Interviewer: The target is monooxygenase ycnE from Rothia: MIGVYAGVSVKPEHVEEFLASTPALVEASRKDAGNISYDFGPATGVPPAGEPRVFAFIERWESQQALEAHMATEHFGTAVKTWEPLLAAELDVRIFEM

The starting minibinder is: LERLERLIEELRRAEPSEVVRIALEAQRLLVSEGHLDRELYRVMRRIARENDDADLLRAQNYQFLKVVAPRVRAEAERRAAQ

In silico complex, binder last:
């Protein structure tokens, strides 16, 4: 089993647009073959005004192969393209054996 | 692995007209070295050839390769230790 943390740092002026994109991604990702769970939420705490807002996707996949196949889907591609101008930094993706 | 890491950096900075070439080169490298399943390669190649959205292809392939590269590195290190 593979656990995934995907940290997302969002430009404060784009938070609403970013959040609008996430329900469709979560719903589609939960239907991808080999998905065990796919959860999304904000970091605790409130950043100072003007600083990026931090969110995370917390995921579990049956295998690395399932995770990699998910990243080749159209809904994943659409999401990361949509996010490109909204993020303050590259995605922080960390993978765990569980 | 050194070639893969160079292709990932090249992809991140590529002009729109170069994105498909670099992405396909990285995918072919992974298949040739046994690091990418042939069925998944067919899916990704089809997306790259049928989609004319360079921004989508760059973002999707970049994130995919960033996840794959640590796996390839671990494999290479395991082989060197044998």
């Amino acid at each position: 089993m593979i656990g995934v943390y995907a940290g997302v740092s969002v430009k404060p002026e784009h938070v609403e647009e970013f959040l609008a994109s996430t329900p469709a991604l979560v719903e589609a990702s939960r239907k991808d073959a080999g998905n065990i769970s796919y959860d999304f939420g904000p970091a605790t705490g409130v950043p100072p005004a003007g600083e990026p807002r931090v969110f995370a996707f917390i995921e579990r996949w049956e295998s690395q192969q399932a995770l990699e196949a998910h990243m080749a889907t159209e809904h994943f591609g659409t999401a990361v393209k949509t996010w490109e101008p909204l993020l303050a930094a590259e995605l922080d993706v960390r993978i765990f054996e569980m | 692995l050194e070639r893969l890491e160079r292709l990932i950096e090249e992809l991140r900075r590529a002009e729109p007209s170069e994105v498909v070439r670099i992405a396909l080169e990285a995918q072919r490298l992974l298949v040739s070295e046994g690091h990418l399943d042939r069925e998944l390669y067919r899916v990704m190649r089809r997306i790259a050839r049928e989609n004319d959205d360079a921004d989508l292809l760059r973002a999707q392939n970049y994130q995919f390769l960033k996840v794959v590269a640590p796996r390839v590195r671990a494999e290479a290190e395991r082989r060197a230790a044998q």

Every structure and binding outcome here comes from prediction, not measurement.

Weaker or stronger: the binder with lysine in place of Leu40, isoleucine in place of Phe64 and histidine in place of Arg71? All three original residues touch target Glu68, the arginine through a salt bridge.

Designer: Much weaker, by prediction. All three positions lose Glu68, and a new hydrogen bond to it from binder His35 apparently cannot compensate. No single replacement can be blamed.

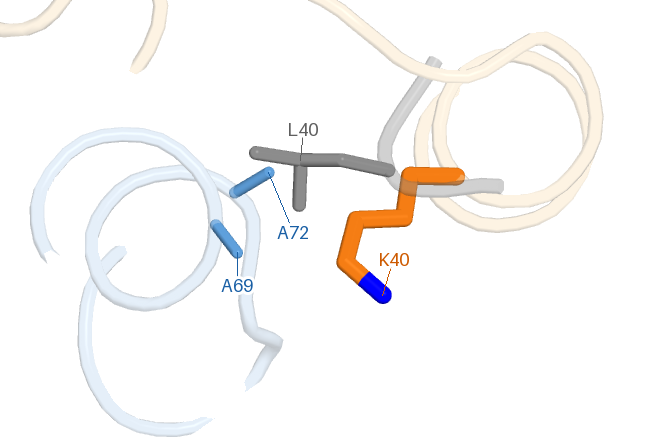
Lysine (orange) in place of Leu40 (gray, overlaid on the new pose), with target Ala69 and Ala72 (blue). Dashes in these pictures mark polar contacts in a single prediction; only those that persist from model to model count as bonds in the text.

Interviewer: Binder Asp53 forms a salt bridge with target Lys81, and binder Ala59 touches target Val80. Does it hurt to put asparagine in place of Asp53, methionine in place of Ala59 and isoleucine in place of Phe64?

Designer: Yes, predicted binding suffers badly. The binder cannot be placed reliably, so lost charge pairing and crowding are only possible explanations.

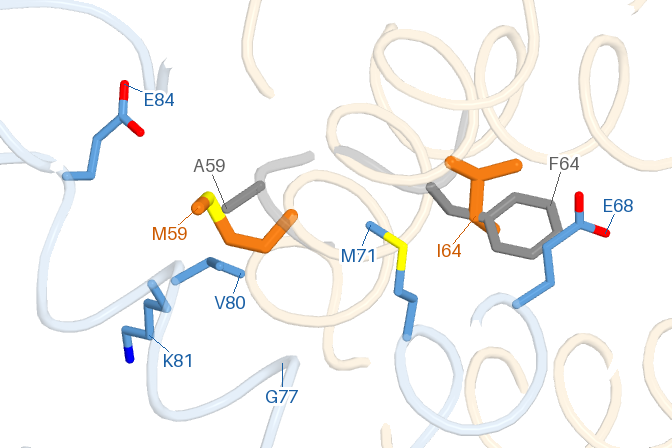
Methionine in place of Ala59 and isoleucine in place of Phe64, overlaid on the earlier pose near target Glu68, Met71 and Val80.

Interviewer: Does isoleucine in place of Asp53, alone, reduce the hold?

Designer: Yes, the modelled hold drops sharply, and the binding position becomes uncertain. This loop residue's salt bridge probably matters, and a hydrocarbon side chain cannot supply it.

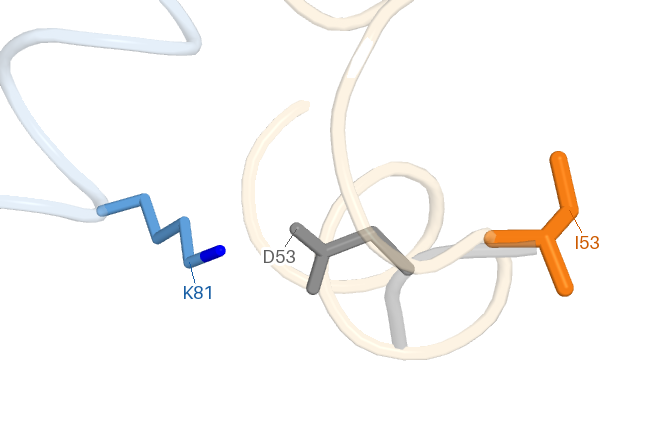
Isoleucine in place of Asp53, overlaid on the earlier pose near target Lys81.

Interviewer: What's the likely effect of tyrosine in place of Arg12, which only grazes target Glu90 from the first helix?

Designer: Likely a large loss, with no dependable docking. So faint a contact doesn't explain it, though longer-range charge attraction might contribute.

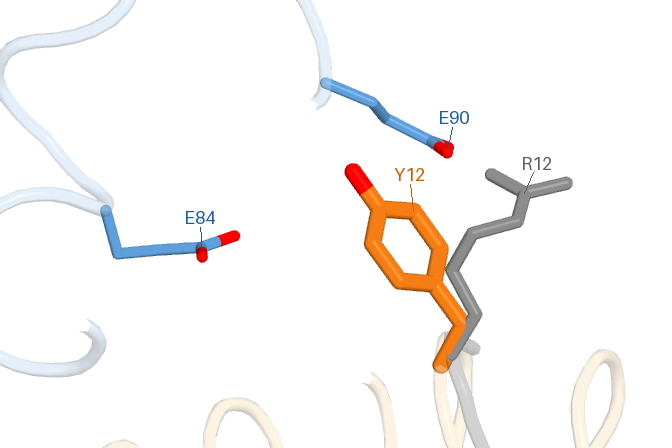
Tyrosine in place of Arg12, overlaid on the earlier pose near target Glu84 and Glu90.

Interviewer: Weaker or stronger: phenylalanine in place of Leu56, which rests against target Gly77 and Lys81 from the fourth helix?

Designer: Much stronger in the prediction, and this becomes the working design. The ring meets target Glu74, Gly77 and Thr78. Glycine has no side chain, so it probably leaves a hollow on the target helix that a broad ring covers well.

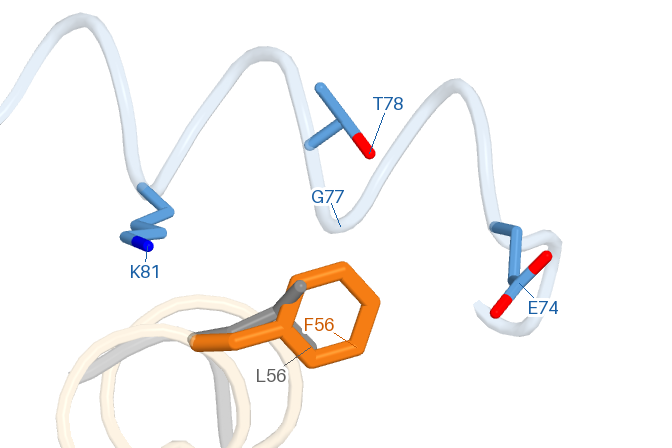
Phenylalanine in place of Leu56, with target Glu74, Gly77, Thr78 and Lys81.

Interviewer: Binder Ile47 brushes target Ala72, while binder Pro70 has no lasting contact. Does it hurt to put histidine in place of Ile47, methionine in place of Pro70 and tyrosine in place of the new Phe56?

Designer: No, the step is predicted to be essentially neutral and isn't kept. The histidine still brushes Ala72, the methionine reaches target Ile95, and the tyrosine trades target Glu74 for Lys81. Gains and losses may cancel.

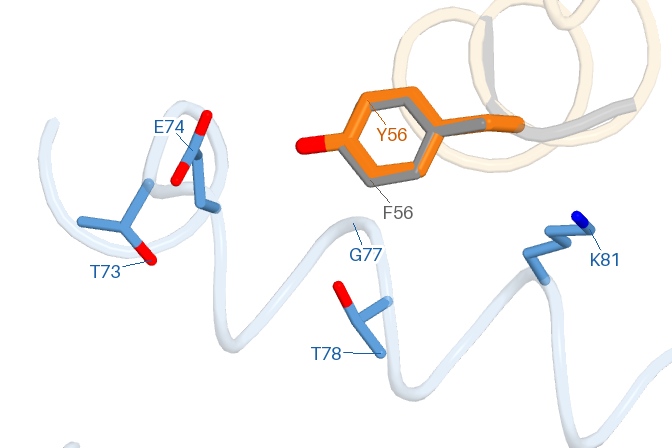
Tyrosine in place of Phe56, with target Glu74, Gly77, Thr78 and Lys81.

Interviewer: Does histidine in place of Ile47, on the third helix, reduce the hold by itself?

Designer: Yes, the computed hold is greatly reduced. The histidine now lies against target Thr73 and Glu74, but these added contacts don't explain the loss.

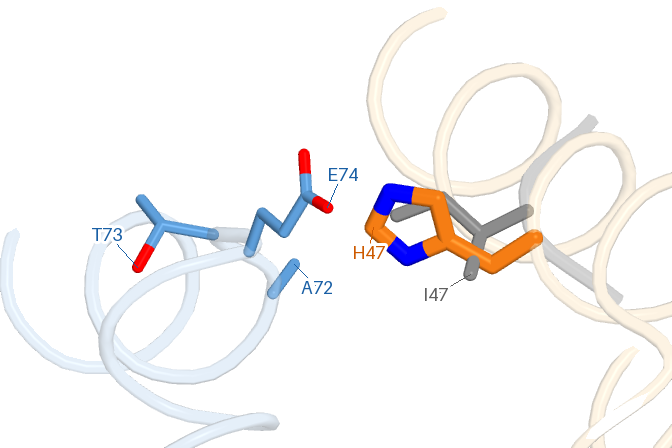
Histidine in place of Ile47, with target Ala72, Thr73 and Glu74.

Interviewer: What's the likely effect of histidine in place of Ile47 and methionine in place of Pro70, plus asparagine in place of His35, a loop residue without a stable target contact?

Designer: Likely a gain, and all three join the working design. The histidine hydrogen-bonds to the backbone of target Ala72, the methionine meets target Ile95, and the asparagine stays unengaged. Binder Arg78 also gains a salt bridge with target Glu97. Removing proline may relax the fourth helix, but the credit belongs to the combination.

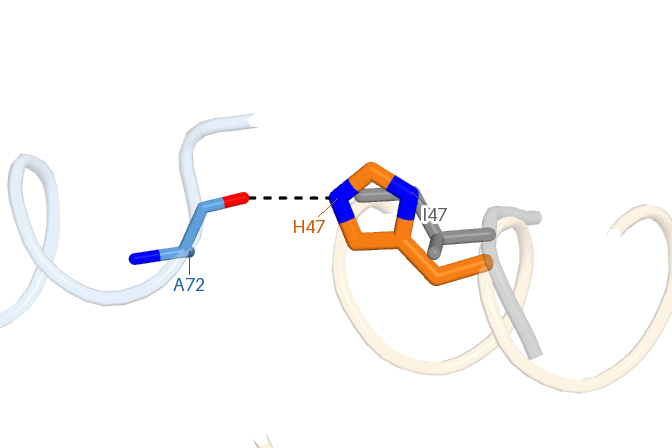
Histidine in place of Ile47, with target Ala72.

Interviewer: Weaker or stronger: tyrosine in place of Gln63, which nestles against target Phe76, Val80 and Leu91?

Designer: Neither, by prediction, so glutamine stays. Tyrosine keeps those contacts, adds target Glu90 and hydrogen-bonds to the Leu91 backbone. The cost of taking its hydroxyl out of water may offset that bond.

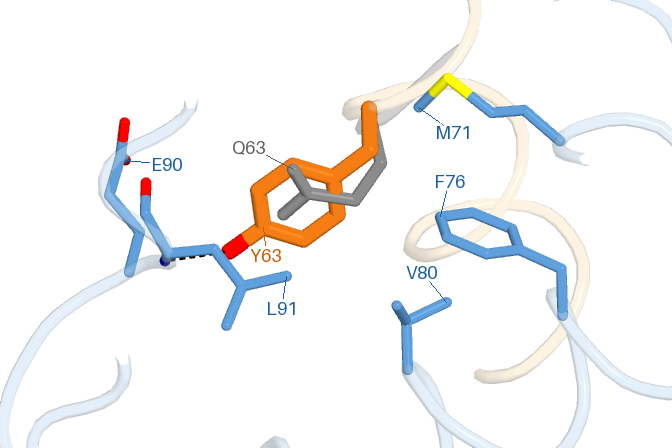
Tyrosine in place of Gln63, with target Phe76, Val80, Glu90 and Leu91.

Interviewer: Does methionine in place of His47 hurt, given the histidine's bond to target Ala72?

Designer: No, it's modelled as essentially neutral, and histidine stays. Methionine only skims target Ala72 and Glu74, suggesting that the hydrogen bond is dispensable.

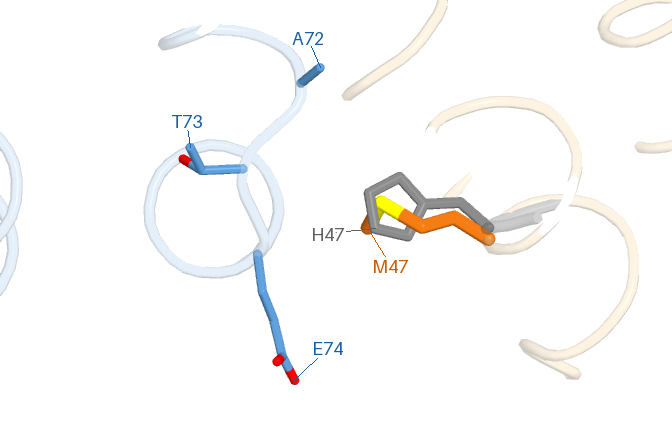
Methionine in place of His47, with target Ala72, Thr73 and Glu74.

Interviewer: Take arginine in place of His47, glutamine in place of Asp53 and histidine in place of Val68. The originals contact target Ala72, Lys81 and Glu68, respectively. Is the hold reduced?

Designer: Yes, the predicted hold is reduced. Arginine keeps the backbone bond and the new histidine hydrogen-bonds to Glu68, but binder Phe64 loses Glu68, and glutamine hardly reaches Lys81. The missing salt bridge is a plausible cause, though this step doesn't isolate it.

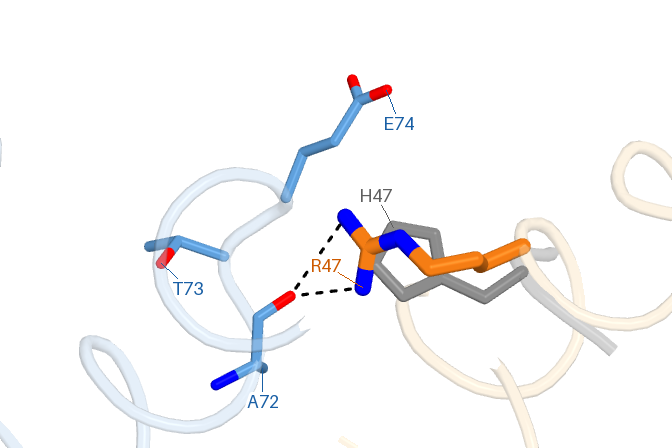
Arginine in place of His47, with target Ala72, Thr73 and Glu74.

Interviewer: What's the likely effect of arginine in place of Ala76, a fourth-helix residue with no regular target contact?

Designer: Likely no real change, so it isn't carried forward. Arginine finds no partner either, which probably explains the indifference.

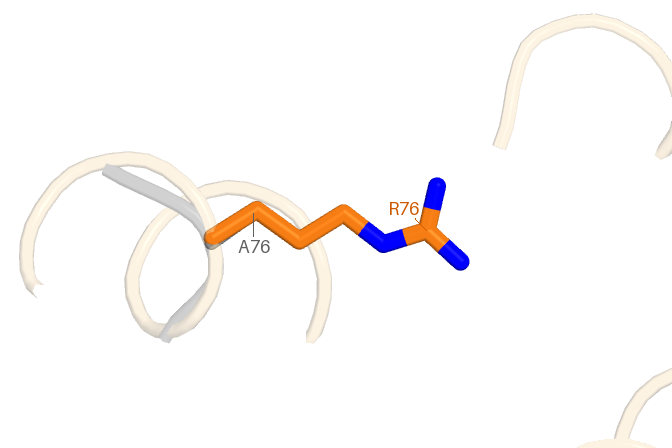
Arginine in place of Ala76, with no target residue close enough to draw.

Interviewer: Weaker or stronger: glutamate in place of Leu40, which leans on target Glu68 and Ala69 from the third helix?

Designer: Much weaker, as modelled. That packing disappears and a negative charge sits near Glu68, so repulsion probably adds to the loss.

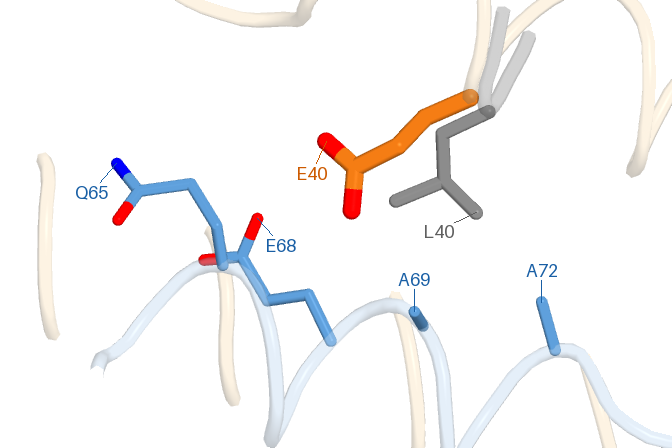
Glutamate in place of Leu40, with target Gln65, Glu68, Ala69 and Ala72.

Interviewer: Binder Gln60 hydrogen-bonds to the target backbone at Met71, Ala72 and Thr73, and binder Tyr62 to target Glu90. Does it hurt to put isoleucine in place of Gln60, arginine in place of Tyr62 and valine in place of His47?

Designer: Yes, predicted binding suffers severely, and no trustworthy arrangement emerges. Isoleucine cannot make glutamine's side-chain hydrogen bonds, which may matter, but the other replacements could share the blame.

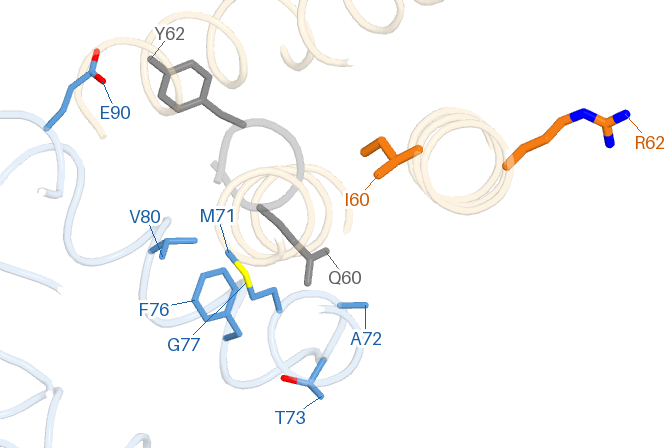
Isoleucine in place of Gln60 and arginine in place of Tyr62, overlaid on the earlier pose near target Met71, Ala72, Thr73 and Glu90.

Interviewer: Binder Ala59 touches target Val80 and Lys81, while binder Arg71 and Arg78 pair with target Glu68 and Glu97. Do leucine in place of Ala59, glutamate in place of Arg71 and leucine in place of Arg78 reduce the hold?

Designer: Yes, the expected hold falls steeply, with no reliable placement. Removing both positive partners and putting an acid near Glu68 could explain it, as could extra bulk at binder position 59.

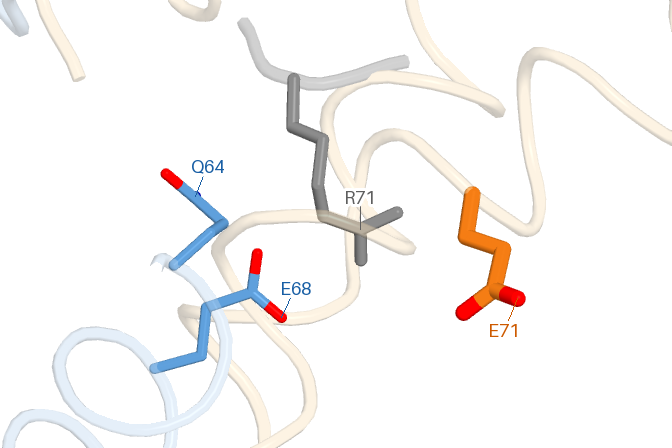
Glutamate in place of Arg71, overlaid on the earlier pose near target Gln64 and Glu68.

Interviewer: What's the likely effect of aspartate in place of Leu24, on the second helix with no persistent target contact?

Designer: Likely no real change, and leucine stays. Aspartate doesn't engage the target either, so this position probably lies outside the interface.

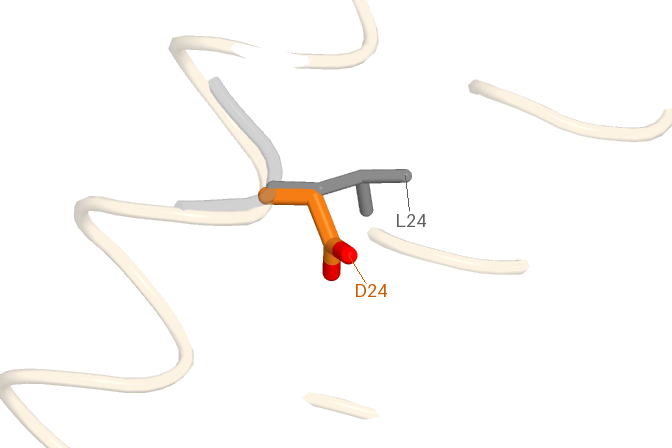
Aspartate in place of Leu24, with no target residue close enough to draw.

Interviewer: Which design is best overall?

Designer: The one carrying Asn35, His47, Phe56 and Met70, predicted to bind far better than the start: LERLERLIEELRRAEPSEVVRIALEAQRLLVSEGNLDRELYRVMRRHARENDDADFLRAQNYQFLKVVAMRVRAEAERRAAQ

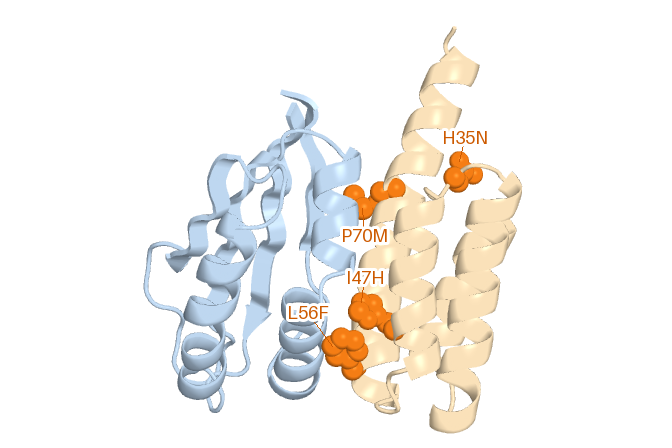
The final complex, with the target pale blue, the binder pale orange and the changed side chains as orange spheres.

Interviewer: What does this target want from a binder?

Designer: The predictions favor an interface carried mainly by the binder's fourth helix, with phenylalanine at 56 over target Gly77 as the clearest gain. They also favor leucine at binder position 40 and complementary charges: binder Asp53 facing target Lys81 and, less certainly, binder Arg71 and Arg78 facing target Glu68 and Glu97.

The binder's hydrogen-bonding Gln60 and Tyr62, small Ala59 and hydrophobic Phe64 and Met70 look worth keeping, though their evidence comes from combined replacements. Position 63 accepts glutamine or tyrosine, while histidine at 47 depends on its accompanying replacements.

The predictions disfavor acids near target Glu68, uncharged residues at binder position 53 and tyrosine in place of Arg12. Extra contacts alone don't ensure better predicted binding.